The target is FabZ from Bacillota, a 3-hydroxyacyl-[acyl-carrier-protein] dehydratase of bacterial fatty acid synthesis. The site lies mostly on its β-strands, with some loop residues, and mixes hydrophobic, polar and charged side chains. The binder is a nanobody (VHH).

Target sequence: MLDSNQIKDILPHRQPMSMIDRVLEIKEGEYAIGLKNISVADPIFNGHFPDFHIYPGVLLVESMAQVGAVAILSTEEYKGKYAYFAGIEKAKFKKPVRPGDQLIIESKLIKMRHGLGYAEATCKVDDKIVASAKLSFVIADKLA

Starting nanobody: EVQLVESGGGLVQAGGSLRLSCVASGIGASGNEAAWYRQPPGNERDWVATIAGGFPLYADSVKGRFTVSRDNAKNTLYLQMNSLEPEDTATYYCWDLWGDIWGQGTLVTVSS

Here is the predicted structure of the unmutated complex.
């Protein structure tokens, strides 16, 4: 289990882009399970939407990607590198996510060869899938 | 099912150029996430170049000499190889991420 401070040792993300509150389980290079609490205090709700609080679907995808990145960037081979999206495939949003929801996020690395790979990821609330996607990515040094 | 066919290999003198092609066919062939590898005689298969996420990546040994590109209309991945050296002699393979498949390879021989 990793707390929010320990996640910063693996991921380069900082606020406002850090999405994950805890990592509940990690198997380096294979998968990770993360936890994110959706708080009404999140500044995103000032814009999305001021009178109707729904968590943006794209940030569910980002959250799934960061959980996957924990599994990847925790390995010695990829430590200190950056994960870049190559593609987002078959993203589905099955239930709205609102303040008060707790996301359980699983990202499984299905294939990885020399920094090019993909993961299958899900978000759950109350043990029900609310979002899923296939995420392809490139792991590389900082781009010039 | 995805199939990959490499072509364009051959014999070339050091300092010369070749362009390799990898044609992808079948259901699920995206080509946006693909890579070139090479296997020198008697050695392991080594990564050469990747094209994904709108940008190319190269192994240090080929930077500045090789260019990977893609023609989406033809579902074809290219590797332009310039300033070839004898150490570039290898069988070159393309690999498709989503299909997790390799082509049959195309032999490049660089004579000194």
């Amino acid at each position: 289990m990793l707390d929010s401070n320990q996640i910063k040792d693996i991921l380069p993300h900082r606020q406002p882009m850090s999405m994950i509150d805890r990592v509940l389980e990690i198997k380096e290079g294979e998968y990770a399970i993360g936890l994110k609490n959706i708080s009404v205090a999140d500044p995103i709700f000032n814009g999305h939407f001021p009178d109707f609080h729904i968590y943006p679907g794209v940030l569910l995808v980002e959250s799934m990607a960061q959980v996957g990145a924990v599994a990847i960037l925790s390995t010695e081979e990829y430590k200190g590198k950056y994960a870049y999206f190559a593609g987002i495939e078959k993203a589905k949003f099955k239930k709205p996510v609102r303040p008060g929801d707790q996301l359980i996020i699983e990202s499984k690395l299905i294939k990885m060869r020399h920094g090019l790979g993909y993961a299958e990821a899900t978000c759950k609330v109350d043990d029900k899938i609310v979002a899923s996607a296939k995420l392809s990515f490139v792991i590389a040094d900082k781009l010039a | 099912e995805v199939q990959l066919v490499e072509s364009g290999g051959g014999l070339v003198q050091a300092g010369g150029s070749l362009r390799l092609s990898c044609v992808a066919s079948g259901i699920g062939a995206s080509g946006n996430e693909a890579a070139w590898y090479r296997q020198p005689p008697g050695n392991e298969r080594d990564w050469v170049a990747t094209i994904a996420g709108g940008f190319p990546l190269y192994a240090d040994s080929v930077k500045g000499r090789f260019t990977v590109s893609r023609d989406n209309a033809k579902n074809t991945l290219y590797l332009q190889m310039n300033s070839l050296e004898p150490e570039d002699t290898a069988t070159y393979y393309c690999w498709d991420l989503w299909g997790d498949i390799w082509g049959q390879g195309t032999l490049v021989t660089v004579s000194s």

All structures and binding outcomes here come from computation, and none has been measured. Numbering is sequential along each chain and follows no antibody scheme. Each mutant is made from the template, the best nanobody so far.

At the start, the binder's CDR3 lays Trp95, Leu97 and Trp98 across the strands, while its Asp100 forms salt bridges with target Lys111 and Arg113. Framework Tyr37 and Trp47 meet target His114, Glu33 of CDR1 hydrogen-bonds to target Ser136, and CDR2 reaches target Leu116, Val138, Ala140 and Leu143.

For Ala52Pro + Asp100Glu, the computed verdict on binding is strongly unfavorable. In the template, Ala52 of CDR2 grazes target Ala86, Leu116 and Val138, and Asp100 holds its salt bridges. The mutant cannot be placed reliably, so its contacts are unknown. Proline may distort CDR2, or the longer glutamate may misplace the charge.

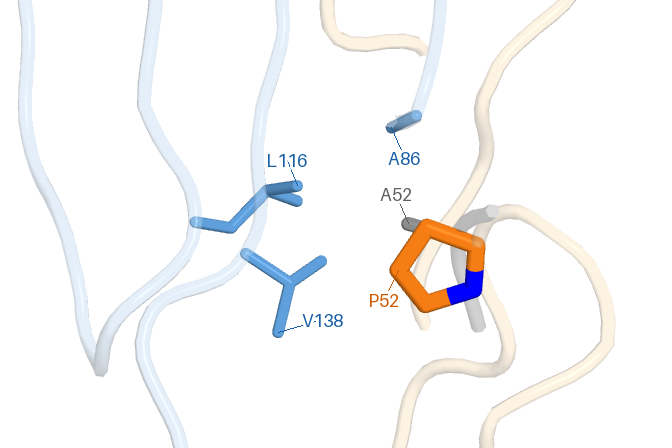
Ala52Pro beside target Ala86, Leu116 and Val138, with the old side chain in gray, the new one in orange and target residues in blue. These views use one predicted model apiece and draw its polar contacts as dashes; some don't hold up in repeat predictions, and the text doesn't count them.

For Phe55Tyr, the model expects binding to hold. This CDR2 ring keeps its contact with target Leu143 and, as tyrosine, also rests against target Tyr84. The added contact brings no clear benefit, and the template stays.

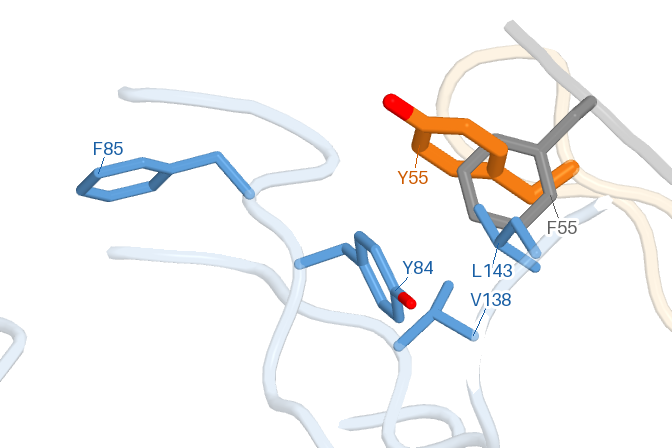
Phe55Tyr with target Tyr84, Phe85, Val138 and Leu143.

The Glu33Asp + Ala34Ser mutant is predicted to bind about as well as the template and is not kept. The shorter acid retains the hydrogen bond to target Ser136 and the contact with Leu116, but no longer packs against Ala86 or Ser136, which suggests that this packing is dispensable. Binder residue 34 only brushes target Leu116 in either form.

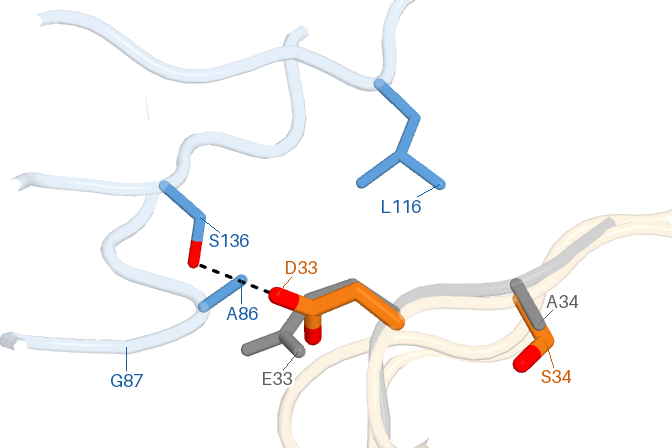
Glu33Asp + Ala34Ser with target Ala86, Gly87, Leu116 and Ser136.

With Ala34Val + Phe55Ser in place, modelled binding is about the same, so the template stands. Valine remains at the fringe of target Leu116, and serine still contacts target Leu143. The ring at binder position 55 seems to contribute little in this template.

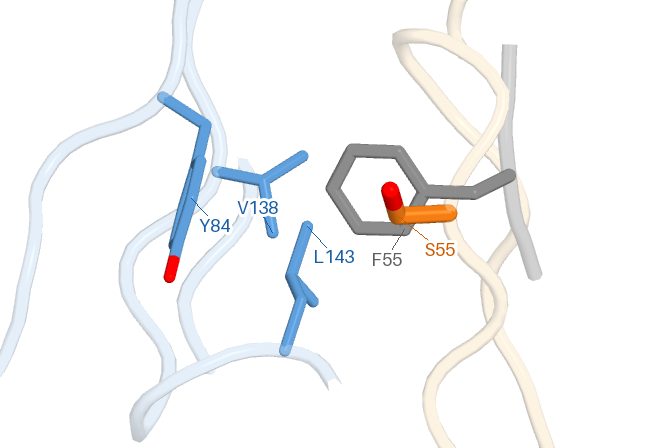
Phe55Ser with target Tyr84, Val138 and Leu143.

Grafting Trp95Tyr + Asp100Trp onto the template greatly loosens its predicted grip, leaving no trustworthy model of the complex. Trp95 originally lies against target Lys111, Arg113 and Leu116, and Asp100 pairs with the same lysine and arginine. Shrinking the ring while replacing the acid with a bulky neutral group plausibly spoils both packing and charge pairing, though the effects cannot be separated.

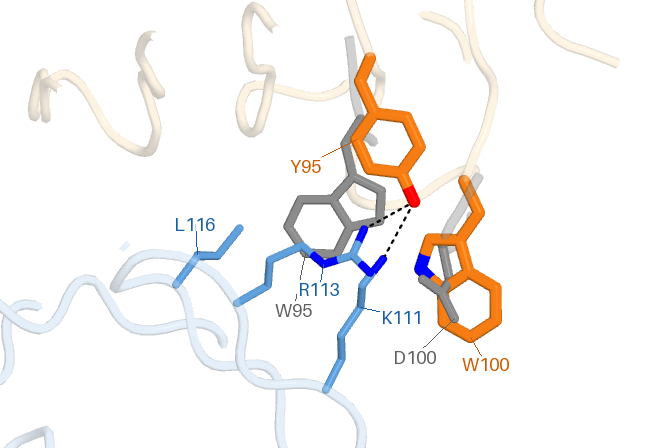
Trp95Tyr + Asp100Trp with target Lys111, Arg113 and Leu116.

Next is Phe55Tyr + Asp100Gly, which diminishes predicted binding. Tyr55 again touches target Tyr84 and Leu143. Glycine loses the salt bridges and scarcely reaches target Lys111, and binder Trp102 comes off target Arg113. Since Phe55Tyr alone is neutral on this template, removing the aspartate is the likely cause.

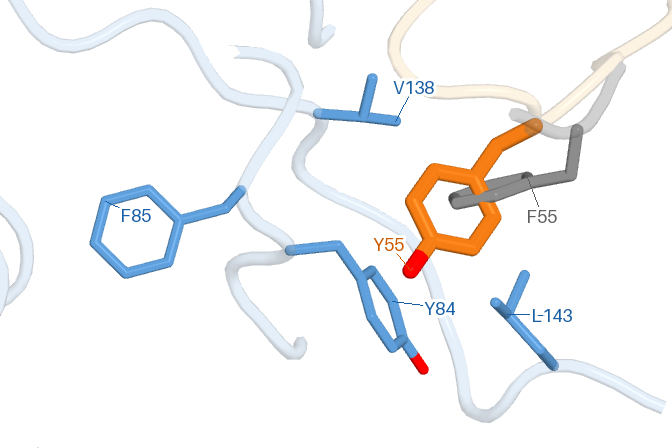
Phe55Tyr near target Tyr84, Phe85, Val138 and Leu143.

For Gly54Ile, the computed verdict is favorable, and the mutant becomes the template. Glycine at this CDR2 position has no stable target contact, whereas isoleucine just reaches target Leu143. Nearby, binder Phe55 gains target Ala140, while binder Leu57 eases off target Val138. The new side chain touches so lightly that the benefit may come from resettling the loop on this hydrophobic patch.

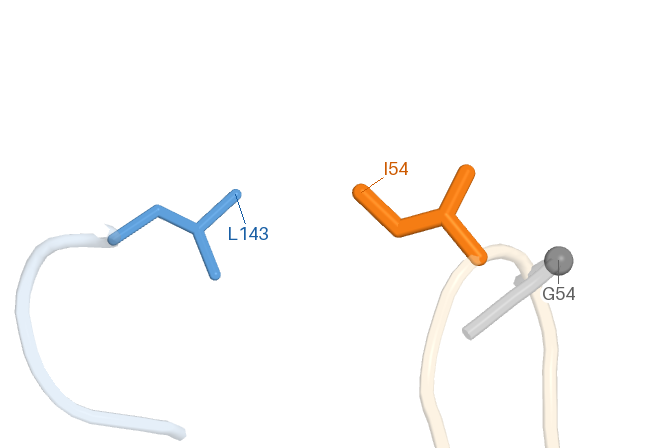
Gly54Ile with target Leu143.

For Asn32Lys + Glu33Asp, the model expects binding to rise, and both mutations join the template. Binder residue 32 has no persistent target contact before or after. Asp33 keeps the hydrogen bond to target Ser136 but gives up glutamate's packing on Ala86 and Leu116. These contacts do not explain the gain, and neither mutation can be credited alone. In the new template, binder Phe55 sits against target Tyr84, Val138, Ala140 and Leu143.

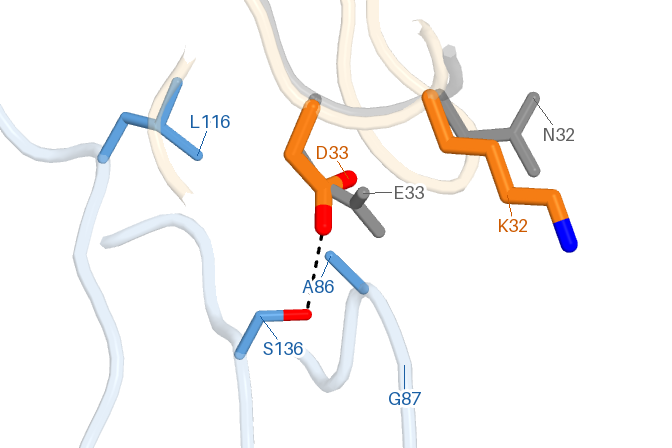
Asn32Lys + Glu33Asp with target Ala86, Gly87, Leu116 and Ser136.

Built from this template, Gly53Lys + Leu97Phe is predicted to be a far weaker binder, with no dependable bound arrangement. Beforehand, Gly53 skims target Ala86, and Leu97 nestles among target Lys111, Leu116, Gly117 and Tyr118. Both replacements are larger, so crowding at either position is a reasonable guess.

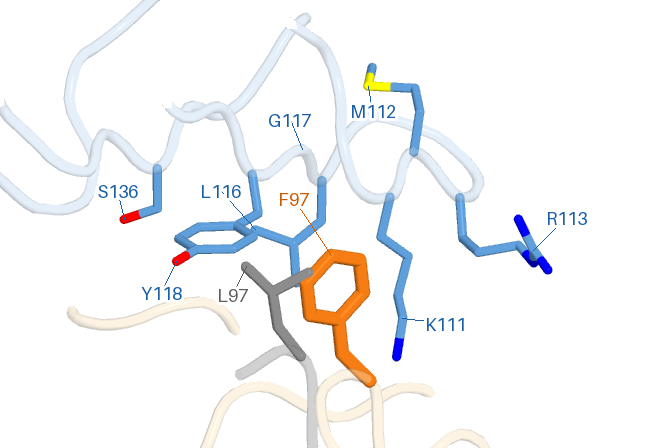
Leu97Phe with target Lys111, Arg113, Leu116, Gly117 and Tyr118.

With Ser30Thr + Phe55Tyr in place, modelled binding is weaker than the template's. Residue 30 in CDR1 makes no lasting target contact either way. Tyr55 keeps target Leu143 but loses Tyr84, Val138 and Ala140, while binder Leu57 returns to Val138. The added hydroxyl may fit poorly where phenylalanine now lies against a largely nonpolar surface.

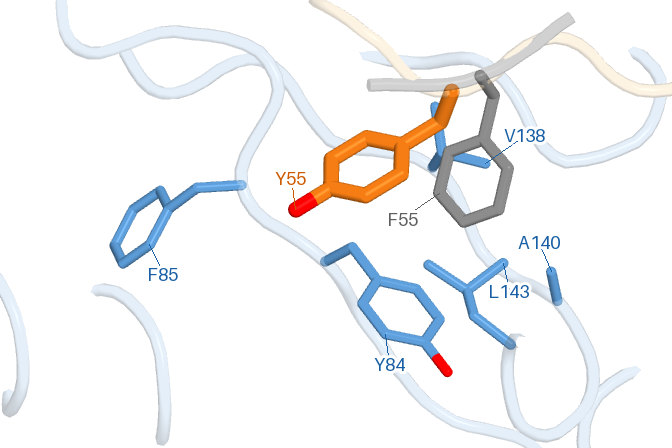
Phe55Tyr with target Tyr84, Val138, Ala140 and Leu143.

Adding Phe55Tyr + Leu57His to the template sharply loosens its computed grip. Tyr55 again retains only target Leu143. His57 presses on target Val138 and Ala140, where leucine only grazed Val138. Setting a polar ring against these nonpolar residues probably adds to the cost.

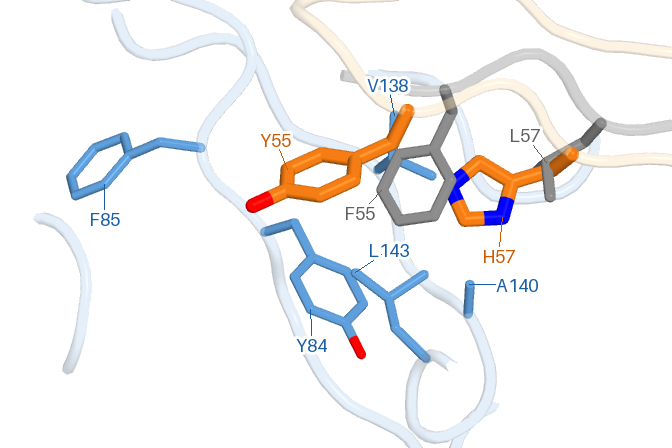
Phe55Tyr + Leu57His with target Tyr84, Val138, Ala140 and Leu143.

The next mutant is Ala34Ser + Phe55Tyr, and predicted binding is diminished. Serine, like alanine, hardly meets target Leu116. Tyr55 holds target Tyr84 and Leu143 but loses Val138 and Ala140, and binder Leu57 regaining Val138 apparently does not compensate.

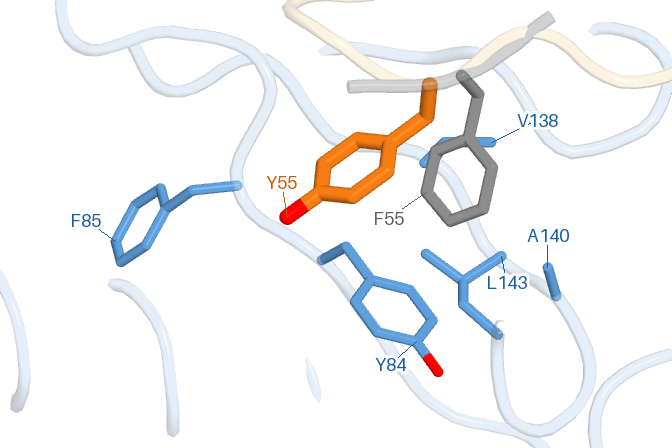
Phe55Tyr beside target Tyr84, Val138, Ala140 and Leu143.

For Phe55Tyr alone on the current template, the computed verdict is unfavorable. The ring leaves target Tyr84, Val138 and Ala140, keeping only Leu143, although binder Asp33 picks up target Leu116 and binder Leu57 picks up target Val138. The same mutation is neutral in the starting nanobody, presumably because phenylalanine there has less packing to lose.

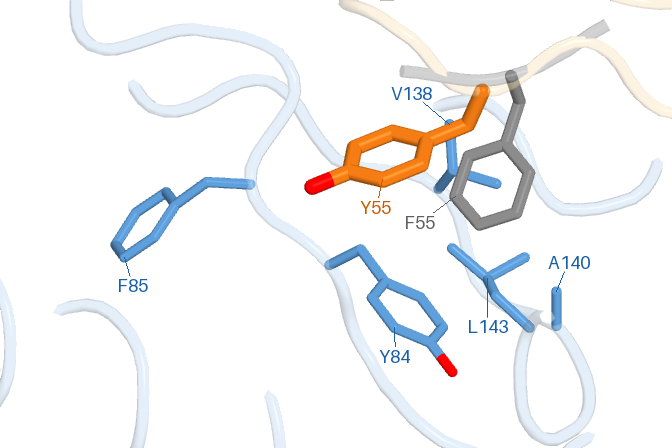
Phe55Tyr with target Tyr84, Phe85, Val138, Ala140 and Leu143.

For Ala34Ser alone, the model expects binding to hold, and the template is retained. Both side chains make only glancing contact with target Leu116. This points to tyrosine as the source of the loss in Ala34Ser + Phe55Tyr.

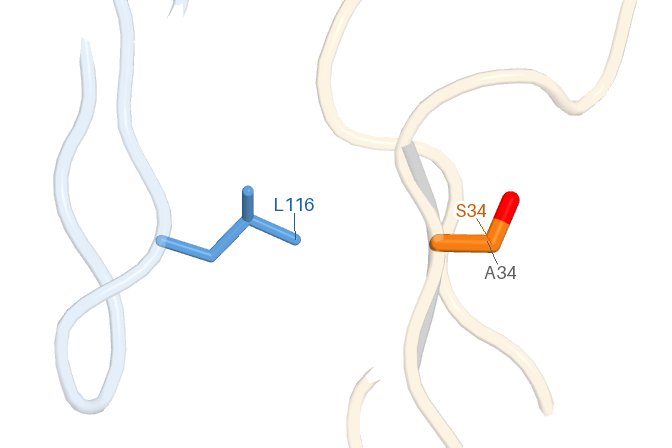
Ala34Ser with target Leu116.

The Asp100Ala mutant is predicted to be a weaker binder than the template. Alanine still touches target Lys111 but cannot form salt bridges with it or with Arg113. Binder Trp95 and Leu97 also lose their packing on that lysine, so the aspartate may both pair with its charge and hold it in place for neighboring side chains.

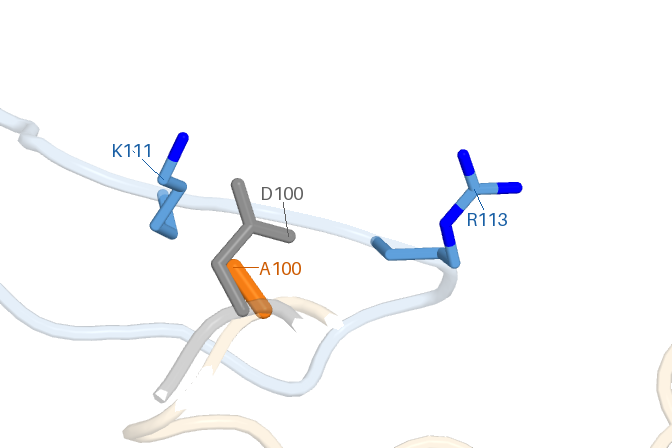
Asp100Ala with target Lys111 and Arg113.

With Ala34Ser + Pro56Glu in place, modelled binding is about the same, and neither mutation is kept. Binder residue 34 still just skims target Leu116, and residue 56 in CDR2 has no consistent target contact as proline or glutamate. Their marginal role at the interface probably explains the tolerance.

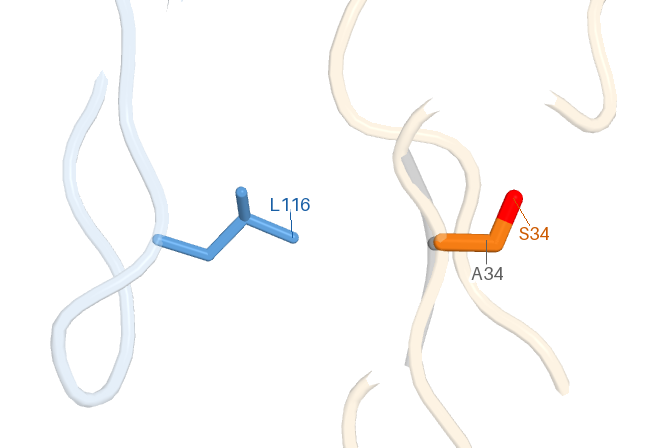
Ala34Ser beside target Leu116.

The best design overall is Asn32Lys + Glu33Asp + Gly54Ile. It is predicted to bind far better than the starting nanobody, and its interface is modelled with moderate confidence.

Final nanobody: EVQLVESGGGLVQAGGSLRLSCVASGIGASGKDAAWYRQPPGNERDWVATIAGIFPLYADSVKGRFTVSRDNAKNTLYLQMNSLEPEDTATYYCWDLWGDIWGQGTLVTVSS

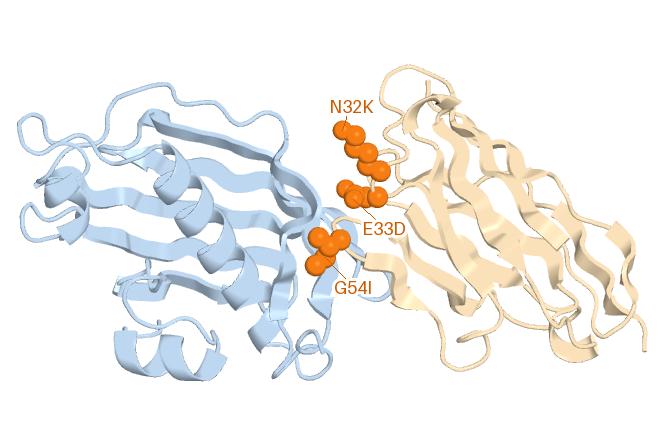
The final complex, with the target in pale blue, the binder in pale orange and the side chains that differ from the start as orange spheres.

The predictions favor a binder with aspartate at position 100, facing target Lys111 and Arg113, amid large hydrophobic side chains. Trp95 and Leu97 cover the area around target Leu116, Trp98 lies on target Glu89, Tyr118, Lys134 and Ser136, and Trp102 rests on target Arg113. Binder Tyr37 and Trp47 contact target His114, and binder Thr50 contacts target Leu116, though these, like Trp98 and Trp102, are untested by mutation. At binder position 33, a short acid suffices for the hydrogen bond to target Ser136, and it is favored together with Lys32. In CDR2, the preferred combination is isoleucine at 54 and phenylalanine at 55, with the ring against target Tyr84, Val138, Ala140 and Leu143. Binder positions 34 and 56 tolerate the substitutions tried.

The predictions argue against removing the acid at binder position 100, adding a hydroxyl to Phe55 once it is well packed, and probably placing histidine at 57. Ala52Pro + Asp100Glu, Trp95Tyr + Asp100Trp and Gly53Lys + Leu97Phe are also best avoided, although their large predicted losses can be assigned only to the pairs.